Student: The target is the archaeal 50S ribosomal protein L30e: MVDVGRVLKTTLRDGKVVIGLKKVRNAINEGSAKMVVIARNCPQREKLQKAISDKGVSCYEYPGTGVDLGYICGKPFSISTFAVIDAGGTDILKLAKKKII

The starting antibody Fv is: VH: QVQLVQSGAEVKKPGASVKVSCKASGYNLTEYSNNWMRQAPGQGLEWMGWIFLEVNSIKYADKFQGRVTFTLDTSISTAYMELSRLRSDDTAVYYCARESPDNYALDYWGQGTLVTVSS VL: DVVMTQSPLSLPVTLGQPASISCRSSQSLLEDDLDTLLHWYLQKPGQSPQLLIYKISDRFSGVPDRFSGSGSGTDFTLKISRVEAEDVGVYYCMQLQYLPYTFGQGTKLEIK

Here is the predicted structure of the unmutated complex.
């Protein structure tokens, strides 16, 4: 079973990410984003999800708010969204995989 | 539908511990951030922290760090708050509430549990 | 910590008249990338708090439309267009934008 909190924190520590709506959009458009994590209270969530889908990028909808996402990621600030550029050997990309049965 | 039912009032001596239960019905306790608050007699509300099992997130407000523990027993849909080394100024009504991802608020609260700490 | 300051702390109102409650935060709750998580609660006598308004202005399920919320940044207002006897209690604003979560000190609404 994947420990979501540990995977998120470890990825921010050992991988390469960009944080914030502007940087995430740029990473999607440049093709460097492997996955996007979105907080529930991100106000442009629907538009961001469409951009992710149009580019074939994986998405994980974090079930908490930006203050919770920032906290679990070990940051002193809220995170509305971040993009994974390099997973750094973590299992974070598995969060995007949804078993369709 | 959604309901949070807390354990009954408690009287404790200074230095003891108290464990308050909060039984959830009408939703899956693990899928929501479960928050604890308290209200001293005649005073306002104070946030104590949360437990959000789905993402393994537990935050204790700094004031309570080291004295409070939040746990869940998912088999009986019950959240617990344990406060140790009680002092007279811990006398309060303690509330549990869920934080909903739909409205981003503490939308349903338990009825409260009075904890009285006196010698 | 974000301090939430309510005004007035005591609010006697005649039945059928409007009421207005102010809530100010010690720092802006406005963030470019996030909804503002400023909520209003009513604690009726002998009861637990109940959610009235979330995200500044959205009414929670079952809340009458005589309740409305507005504001931005540091200044927020709860209005009741026509006060009824059932509206008696203590009103709290709460912010969940920054840790720790904090409440205003409360406004006691009474019928005079």
């Amino acid at each position: 079973m994947v420990d979501v909190g540990r995977v998120l924190k470890t990825t921010l520590r050992d991988g390469k990410v960009v944080i914030g709506l502007k940087k995430v959009r740029n990473a999607i458009n440049e093709g460097s984003a492997k996955m996007v994590v979105i907080a529930r209270n991100c106000p442009q969530r629907e538009k961001l999800q469409k951009a992710i889908s149009d580019k074939g990028v994986s998405c994980y909808e974090y079930p908490g708010t930006g203050v919770d996402l920032g906290y679990i990621c070990g940051k002193p600030f809220s995170i509305s969204t971040f993009a994974v550029i390099d997973a750094g050997g973590t299992d974070i990309l598995k969060l995007a995989k949804k078993k369709i049965i | 539908q959604v309901q949070l039912v807390q354990s009954g009032a408690e009287v404790k001596k200074p230095g003891a511990s108290v464990k308050v239960s909060c039984k959830a019905s009408g939703y899956n306790l693990t899928e929501y951030s479960n928050n604890w608050m308290r209200q001293a007699p005649g005073q306002g509300l104070e946030w104590m922290g949360w437990i959000f099992l789905e993402v393994n997130s537990i935050k204790y407000a700094d004031k309570f760090q080291g004295r409070v523990t939040f746990t869940l027993d998912t088999s009986i849909s019950t959240a617990y708050m344990e406060l140790s080394r009680l002092r007279s100024d811990d006398t309060a009504v303690y509330y549990c509430a869920r934080e909903s991802p739909d409205n981003y608020a503490l939308d349903y609260w338990g009825q409260g549990t009075l904890v009285t700490v006196s010698s | 910590d974000v301090v939430m300051t309510q005004s007035p702390l005591s609010l006697p109102v005649t039945l059928g008249q409007p009421a207005s409650i102010s809530c100010r935060s010690s720092q802006s709750l406005l963030e470019d990338d996030l909804d503002t998580l400023l909520h209003w609660y009513l604690q009726k006598p002998g009861q637990s708090p109940q959610l009235l308004i979330y995200k500044i202005s959205d009414r929670f399920s079952g809340v009458p439309d005589r309740f409305s919320g507005s504001g931005s940044g540091t200044d927020f207002t709860l209005k009741i267009s026509r006060v009824e006897a059932e509206d008696v209690g203590v009103y709290y604003c709460m912010q969940l934008q920054y840790l720790p979560y904090t409440f205003g000190q409360g406004t006691k609404l009474e019928i005079k």

Tutor: Every structure and binding effect here is predicted by computation, and none is measured experimentally.

Student: With each chain numbered sequentially, the first trial is L:Leu34Tyr. What happens?

Tutor: The leucine, in CDR-L1, rests against the target's loop residues Asn41 and Ser80. The variant is expected to be a much weaker binder than the starting design, which remains the parent. No reliable binding pose emerges, but the larger ring may not fit where the leucine does.

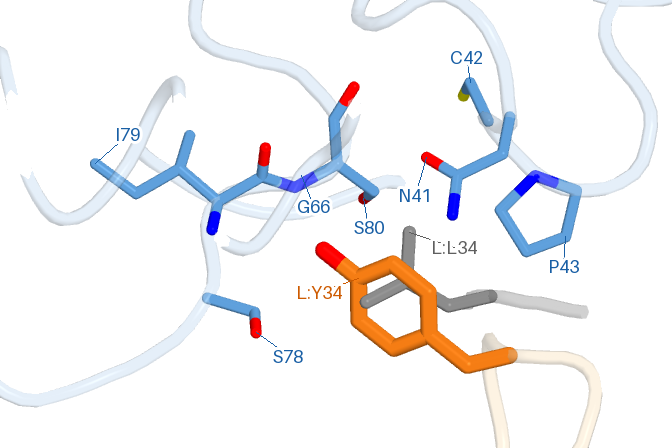
L:Leu34Tyr is shown with the old side chain gray, the new one orange and target residues, including Asn41 and Ser80, blue. Dashes in these pictures mark polar contacts in a single prediction; the text follows the consensus of the predictions, so the two can differ.

Student: What about H:Asn56Ser, in CDR-H2?

Tutor: The asparagine touches the target's Asp3 and hydrogen-bonds to it. With serine, a weaker binder is expected, so the parent stays. The new contacts are uncertain; serine can also donate a hydrogen bond, but may be too short to reach.

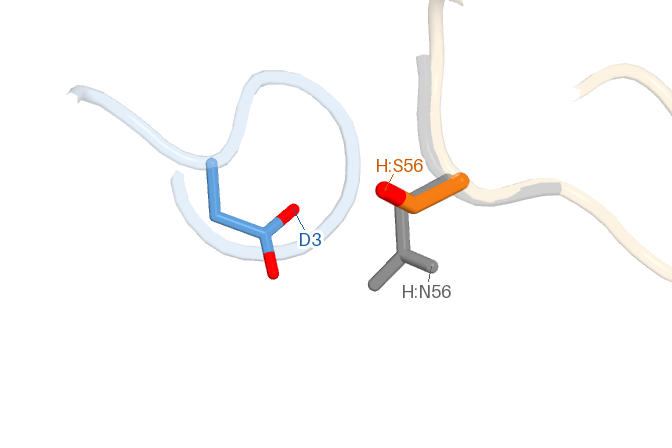
H:Asn56Ser is shown beside the target's Asp3.

Student: How does L:Leu34Glu fare?

Tutor: It replaces the same leucine against the target's Asn41 and Ser80, and it too is expected to give a much weaker binder. The complex cannot be modelled with confidence. Since both tyrosine and glutamate do poorly, the site probably prefers a nonpolar side chain of moderate size.

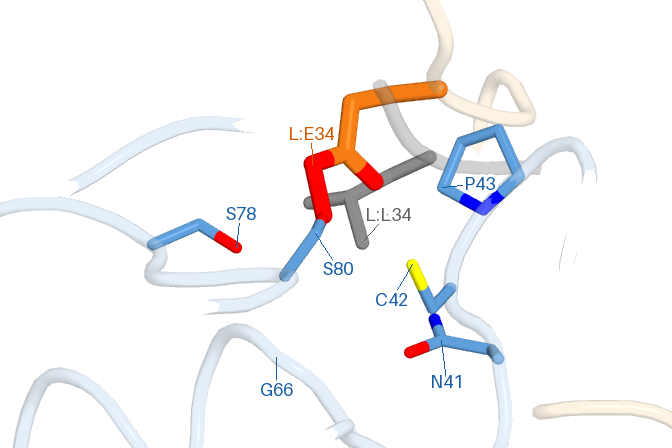
L:Leu34Glu appears with the target's Asn41, Pro43 and Ser80.

Student: And H:Trp50Arg?

Tutor: This CDR-H2 tryptophan lies against Asp68 and Tyr71 on a target helix. The mutation is expected to make a far weaker binder, with no dependable pose. Arginine could in principle pair with the aspartate, but it likely cannot replace the broad aromatic surface.

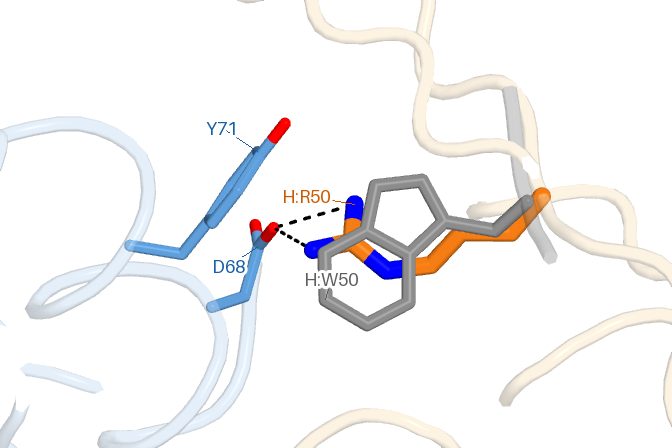
H:Trp50Arg is drawn with the target's Asp68 and Tyr71.

Student: What comes of H:Ser33Gln together with H:Phe52Leu?

Tutor: The serine, in CDR-H1, has no consistent contact with the target, while the CDR-H2 phenylalanine sits on the target's Pro63. The double mutant is expected to be a much stronger binder and becomes the parent.

H:Gln33 now hydrogen-bonds to the target's Asp68, and H:Leu52 keeps the proline contact. Elsewhere, L:Asp35 loses its backbone hydrogen bond to the target's Asn41, and L:Leu37 comes away from the target's Thr65. Glutamine's longer reach may help, as may leucine's fit on the proline, but neither mutation is tested alone.

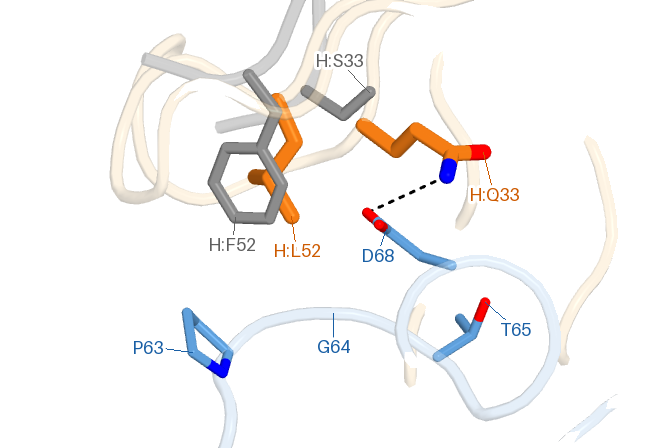
H:Ser33Gln and H:Phe52Leu are shown with the target's Pro63, Thr65 and Asp68.

Student: On that parent, what does H:Tyr32Leu do?

Tutor: The CDR-H1 tyrosine only grazes the target's Arg40. Leucine is expected to give a stronger binder, and it is carried forward. It brushes the arginine just as lightly, so the contacts do not explain the gain.

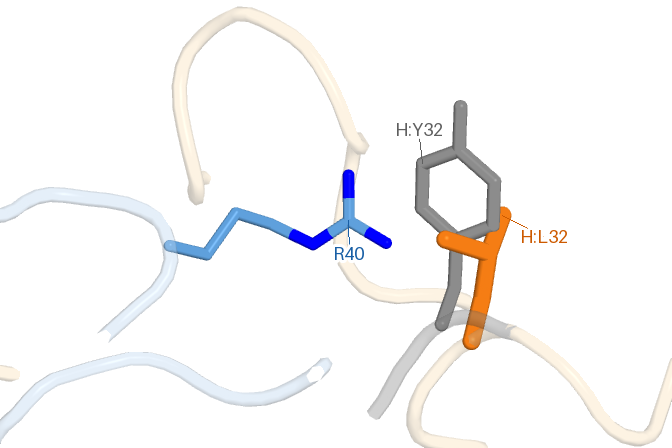
H:Tyr32Leu appears beside the target's Arg40.

Student: How about H:Trp50Tyr?

Tutor: In this parent, the tryptophan covers the target's Val67, Asp68 and Tyr71. The expected result is a weaker binder, so tryptophan stays. Tyrosine touches and hydrogen-bonds to the aspartate but no longer covers the other two. H:Gln33 loses its own bond to that aspartate, while H:Val55 gains contact with the target's Ile72. Together with the arginine trial, this suggests that wide aromatic coverage matters more here than a polar partner.

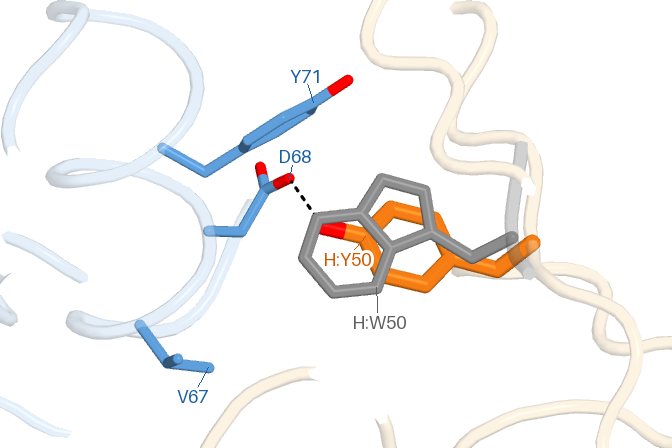
H:Trp50Tyr is drawn with the target's Val67, Asp68 and Tyr71.

Student: What does L:Leu99His do in CDR-L3?

Tutor: The leucine nestles against Val67 and Tyr71 on the same target helix. This variant is expected to be a much weaker binder. Histidine keeps both contacts and adds packing and a hydrogen bond with the target's Asp68. H:Trp50 also bonds to that aspartate, H:Glu54 bonds to the target's Tyr60, and H:Val55 reaches the target's Ile72.

However, H:Ser57 loses its bond to the aspartate, and H:Tyr104 leaves the target's Asn41 and Thr65. Those losses, or the cost of a polar ring in a nonpolar spot, may outweigh the added bonds.

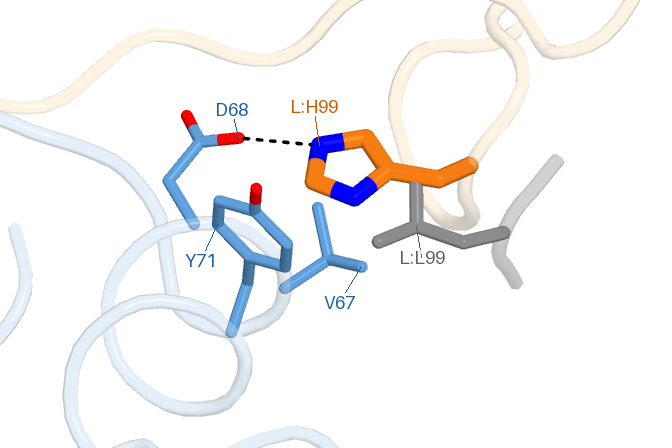
L:Leu99His is shown with the target's Val67, Asp68 and Tyr71.

Student: What if L:Leu34Val is paired with L:Leu99Arg?

Tutor: In the parent, L:Leu34 now leans on the target's Pro43, and L:Leu99 on its Val67 and Tyr71. A far weaker binder is expected, and its placement on the target is uncertain. Charge at a hydrophobic contact is a plausible cause, though the shorter valine could also contribute.

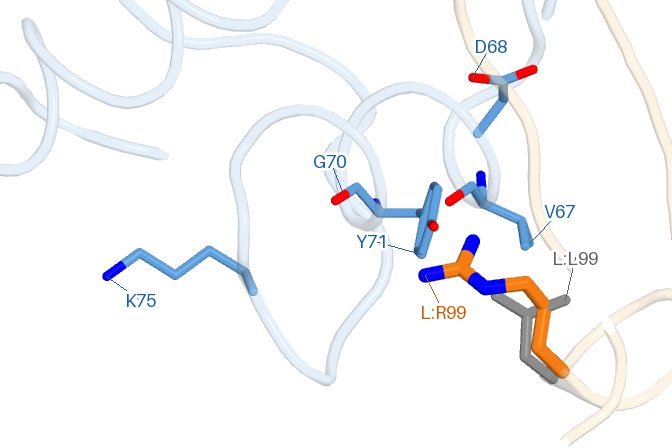
L:Leu99Arg is overlaid on the earlier design's pose, with the target's Val67, Tyr71 and Lys75.

Student: And H:Val55Phe with L:Leu99Phe?

Tutor: The CDR-H2 valine fits against the target's Val4, Tyr62 and Pro63, and the leucine against its Val67 and Tyr71. Together the mutations are expected to make a much weaker binder. No trustworthy pose is available. Both sites stay hydrophobic, so crowding by one or both rings is a reasonable guess.

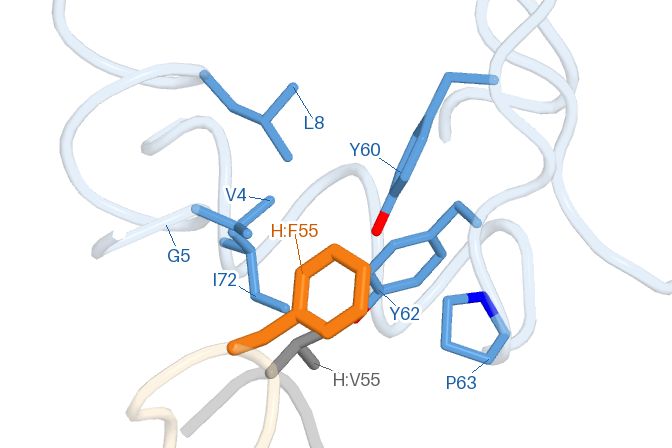
H:Val55Phe appears among the target's Val4, Tyr62 and Pro63.

Student: What happens with H:Gln33Arg and H:Lys59Tyr?

Tutor: The glutamine hydrogen-bonds to the target's Asp68, and the CDR-H2 lysine lies along its Tyr71. This pair is expected to be a much weaker binder than the parent, and its contacts cannot be read reliably. Arginine may be too long for the glutamine's place despite its complementary charge, but the trial does not separate the two mutations.

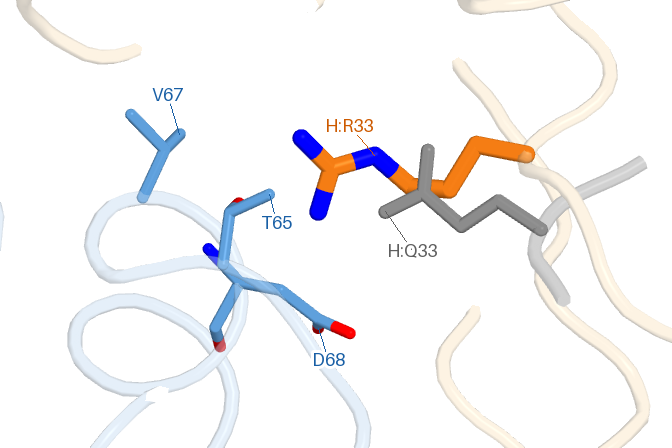
H:Gln33Arg is drawn with the target's Thr65, Val67 and Asp68.

Student: How do H:Leu32Glu and H:Tyr104His fare together?

Tutor: The leucine skims the target's Arg40, while the CDR-H3 tyrosine spans its loop residues Arg40, Asn41 and Thr65. The expectation is a far weaker binder. H:Glu32 makes no consistent contact, H:His104 retains only the asparagine, and H:Gln33 loses its bond to the target's Asp68. The smaller ring's reduced coverage may matter, as may the new charge.

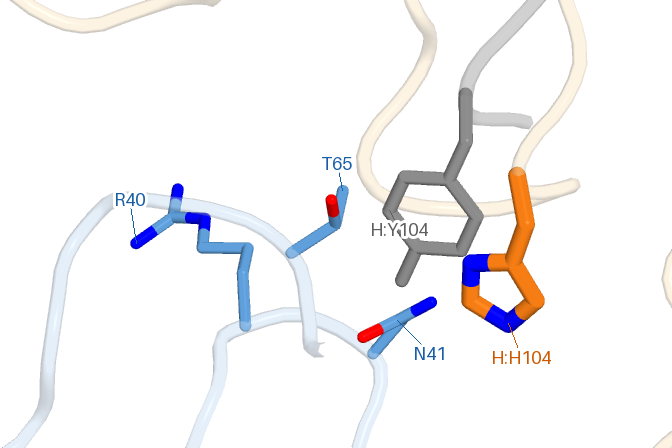
H:Tyr104His is shown with the target's Arg40, Asn41 and Thr65.

Student: What about H:Pro101Gly with L:Tyr101Phe?

Tutor: Both residues make only glancing contact, the CDR-H3 proline with the target's Arg40 and the CDR-L3 tyrosine with its Val67. The variant is expected to be a much weaker binder. Glycine still grazes the arginine, phenylalanine settles against the valine, and L:Leu34 shifts from the target's Pro43 to its Ser80. These changes hardly explain the loss. Glycine might loosen the loop, or the missing hydroxyl might matter within the antibody.

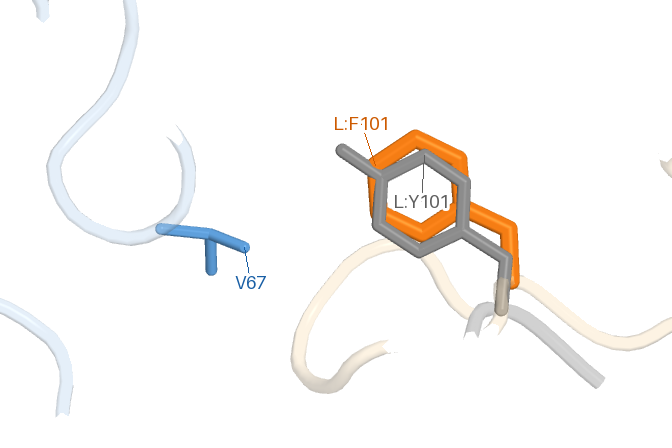
L:Tyr101Phe appears beside the target's Val67.

Student: What does L:Glu31His do?

Tutor: This CDR-L1 glutamate scarcely reaches the target's Ser78. With histidine, the design is expected to be a stronger binder, and it becomes the parent. L:His31 hydrogen-bonds to that serine's backbone. Nearby, L:Asp33 gains packing against the target's Leu21 and hydrogen bonds to its backbone and to the target's Ser80, while L:Leu34 leaves the target's Pro43. Histidine can donate a hydrogen bond where a charged glutamate cannot, and removing a charge may help this acidic loop settle.

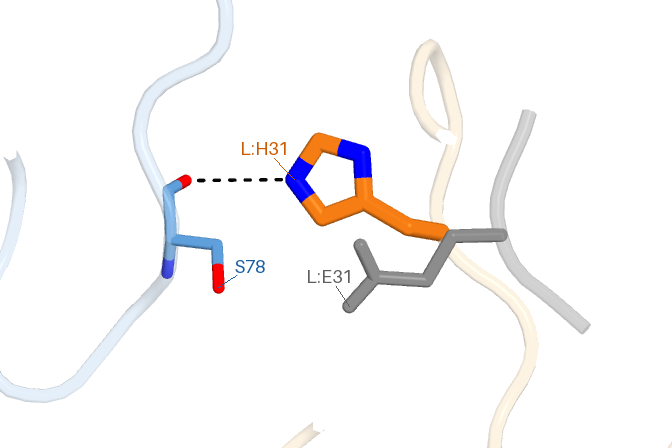
L:Glu31His is drawn beside the target's Ser78.

Student: And H:Lys59Trp?

Tutor: The lysine rests on the target's Tyr71. Tryptophan is expected to give about as strong a binder, so the parent is kept. It contacts the same tyrosine, which suggests that either lysine's hydrocarbon stretch or a ring can supply the surface, and that the charge is dispensable.

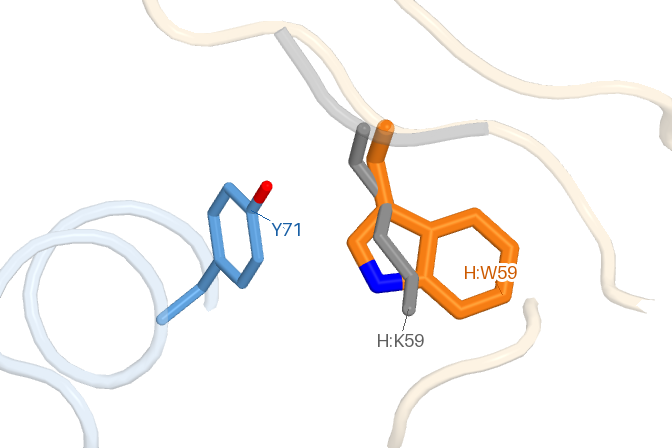
H:Lys59Trp is shown with the target's Tyr71.

Student: How does L:Tyr101Leu fare?

Tutor: The tyrosine just brushes the target's Val67. The variant is expected to be neither a clearly stronger nor a clearly weaker binder, and tyrosine stays. Leucine has no consistent target contact, so the ring probably contributes little in this parent.

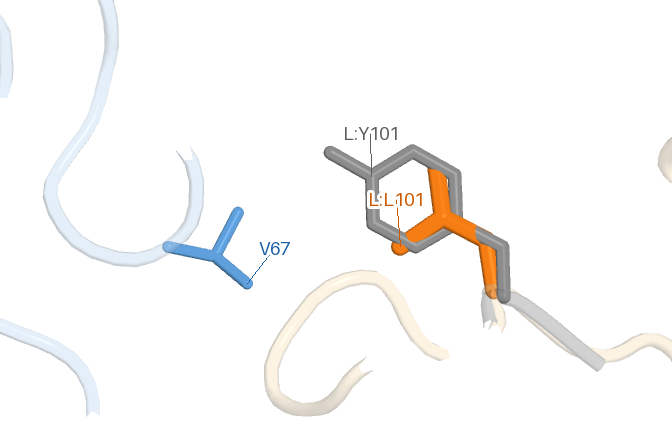
L:Tyr101Leu appears with the target's Val67.

Student: Which design ranks best overall?

Tutor: The one carrying H:Tyr32Leu, H:Ser33Gln, H:Phe52Leu and L:Glu31His. It is expected to be a much stronger binder than the start, and its interface is modelled with confidence. Its sequence is: VH: QVQLVQSGAEVKKPGASVKVSCKASGYNLTELQNNWMRQAPGQGLEWMGWILLEVNSIKYADKFQGRVTFTLDTSISTAYMELSRLRSDDTAVYYCARESPDNYALDYWGQGTLVTVSS VL: DVVMTQSPLSLPVTLGQPASISCRSSQSLLHDDLDTLLHWYLQKPGQSPQLLIYKISDRFSGVPDRFSGSGSGTDFTLKISRVEAEDVGVYYCMQLQYLPYTFGQGTKLEIK

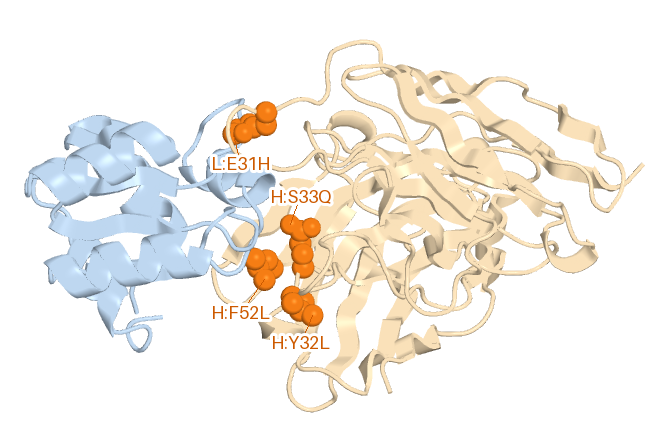
The whole final complex is shown with the target pale blue, the binder pale orange and side chains that differ from the start as orange spheres.

Student: So what does this target want from a binder?

Tutor: On the target helix bearing Val67, Asp68 and Tyr71, the predictions favor the broad ring of H:Trp50 and the aliphatic L:Leu99, with neutral donors at H:Gln33 and H:Ser57 bonding to the aspartate. The target's Tyr71 also bonds to the H:Ile58 backbone and accepts either lysine or tryptophan at H:59.

Around the target's Pro63, they favor the modest nonpolar side chains of H:Leu52 and H:Val55, and across its Arg40, Asn41 and Thr65, the ring of H:Tyr104. Those three positions, like H:33, are varied only in double mutants, so their individual roles are less certain. In CDR-L1, they favor hydrogen bonds from L:His31 and L:Asp33 to the target's loops at Leu21, Ser78 and Ser80, with L:Leu34 packed alongside. Leucine at H:32 and asparagine at H:56 are also preferred, though neither makes a firm contact in the final model.

The predictions argue against tyrosine or glutamate at L:34, arginine or tyrosine at H:50, and histidine at L:99. They favor new hydrogen bonds where the main nonpolar and aromatic packing is preserved.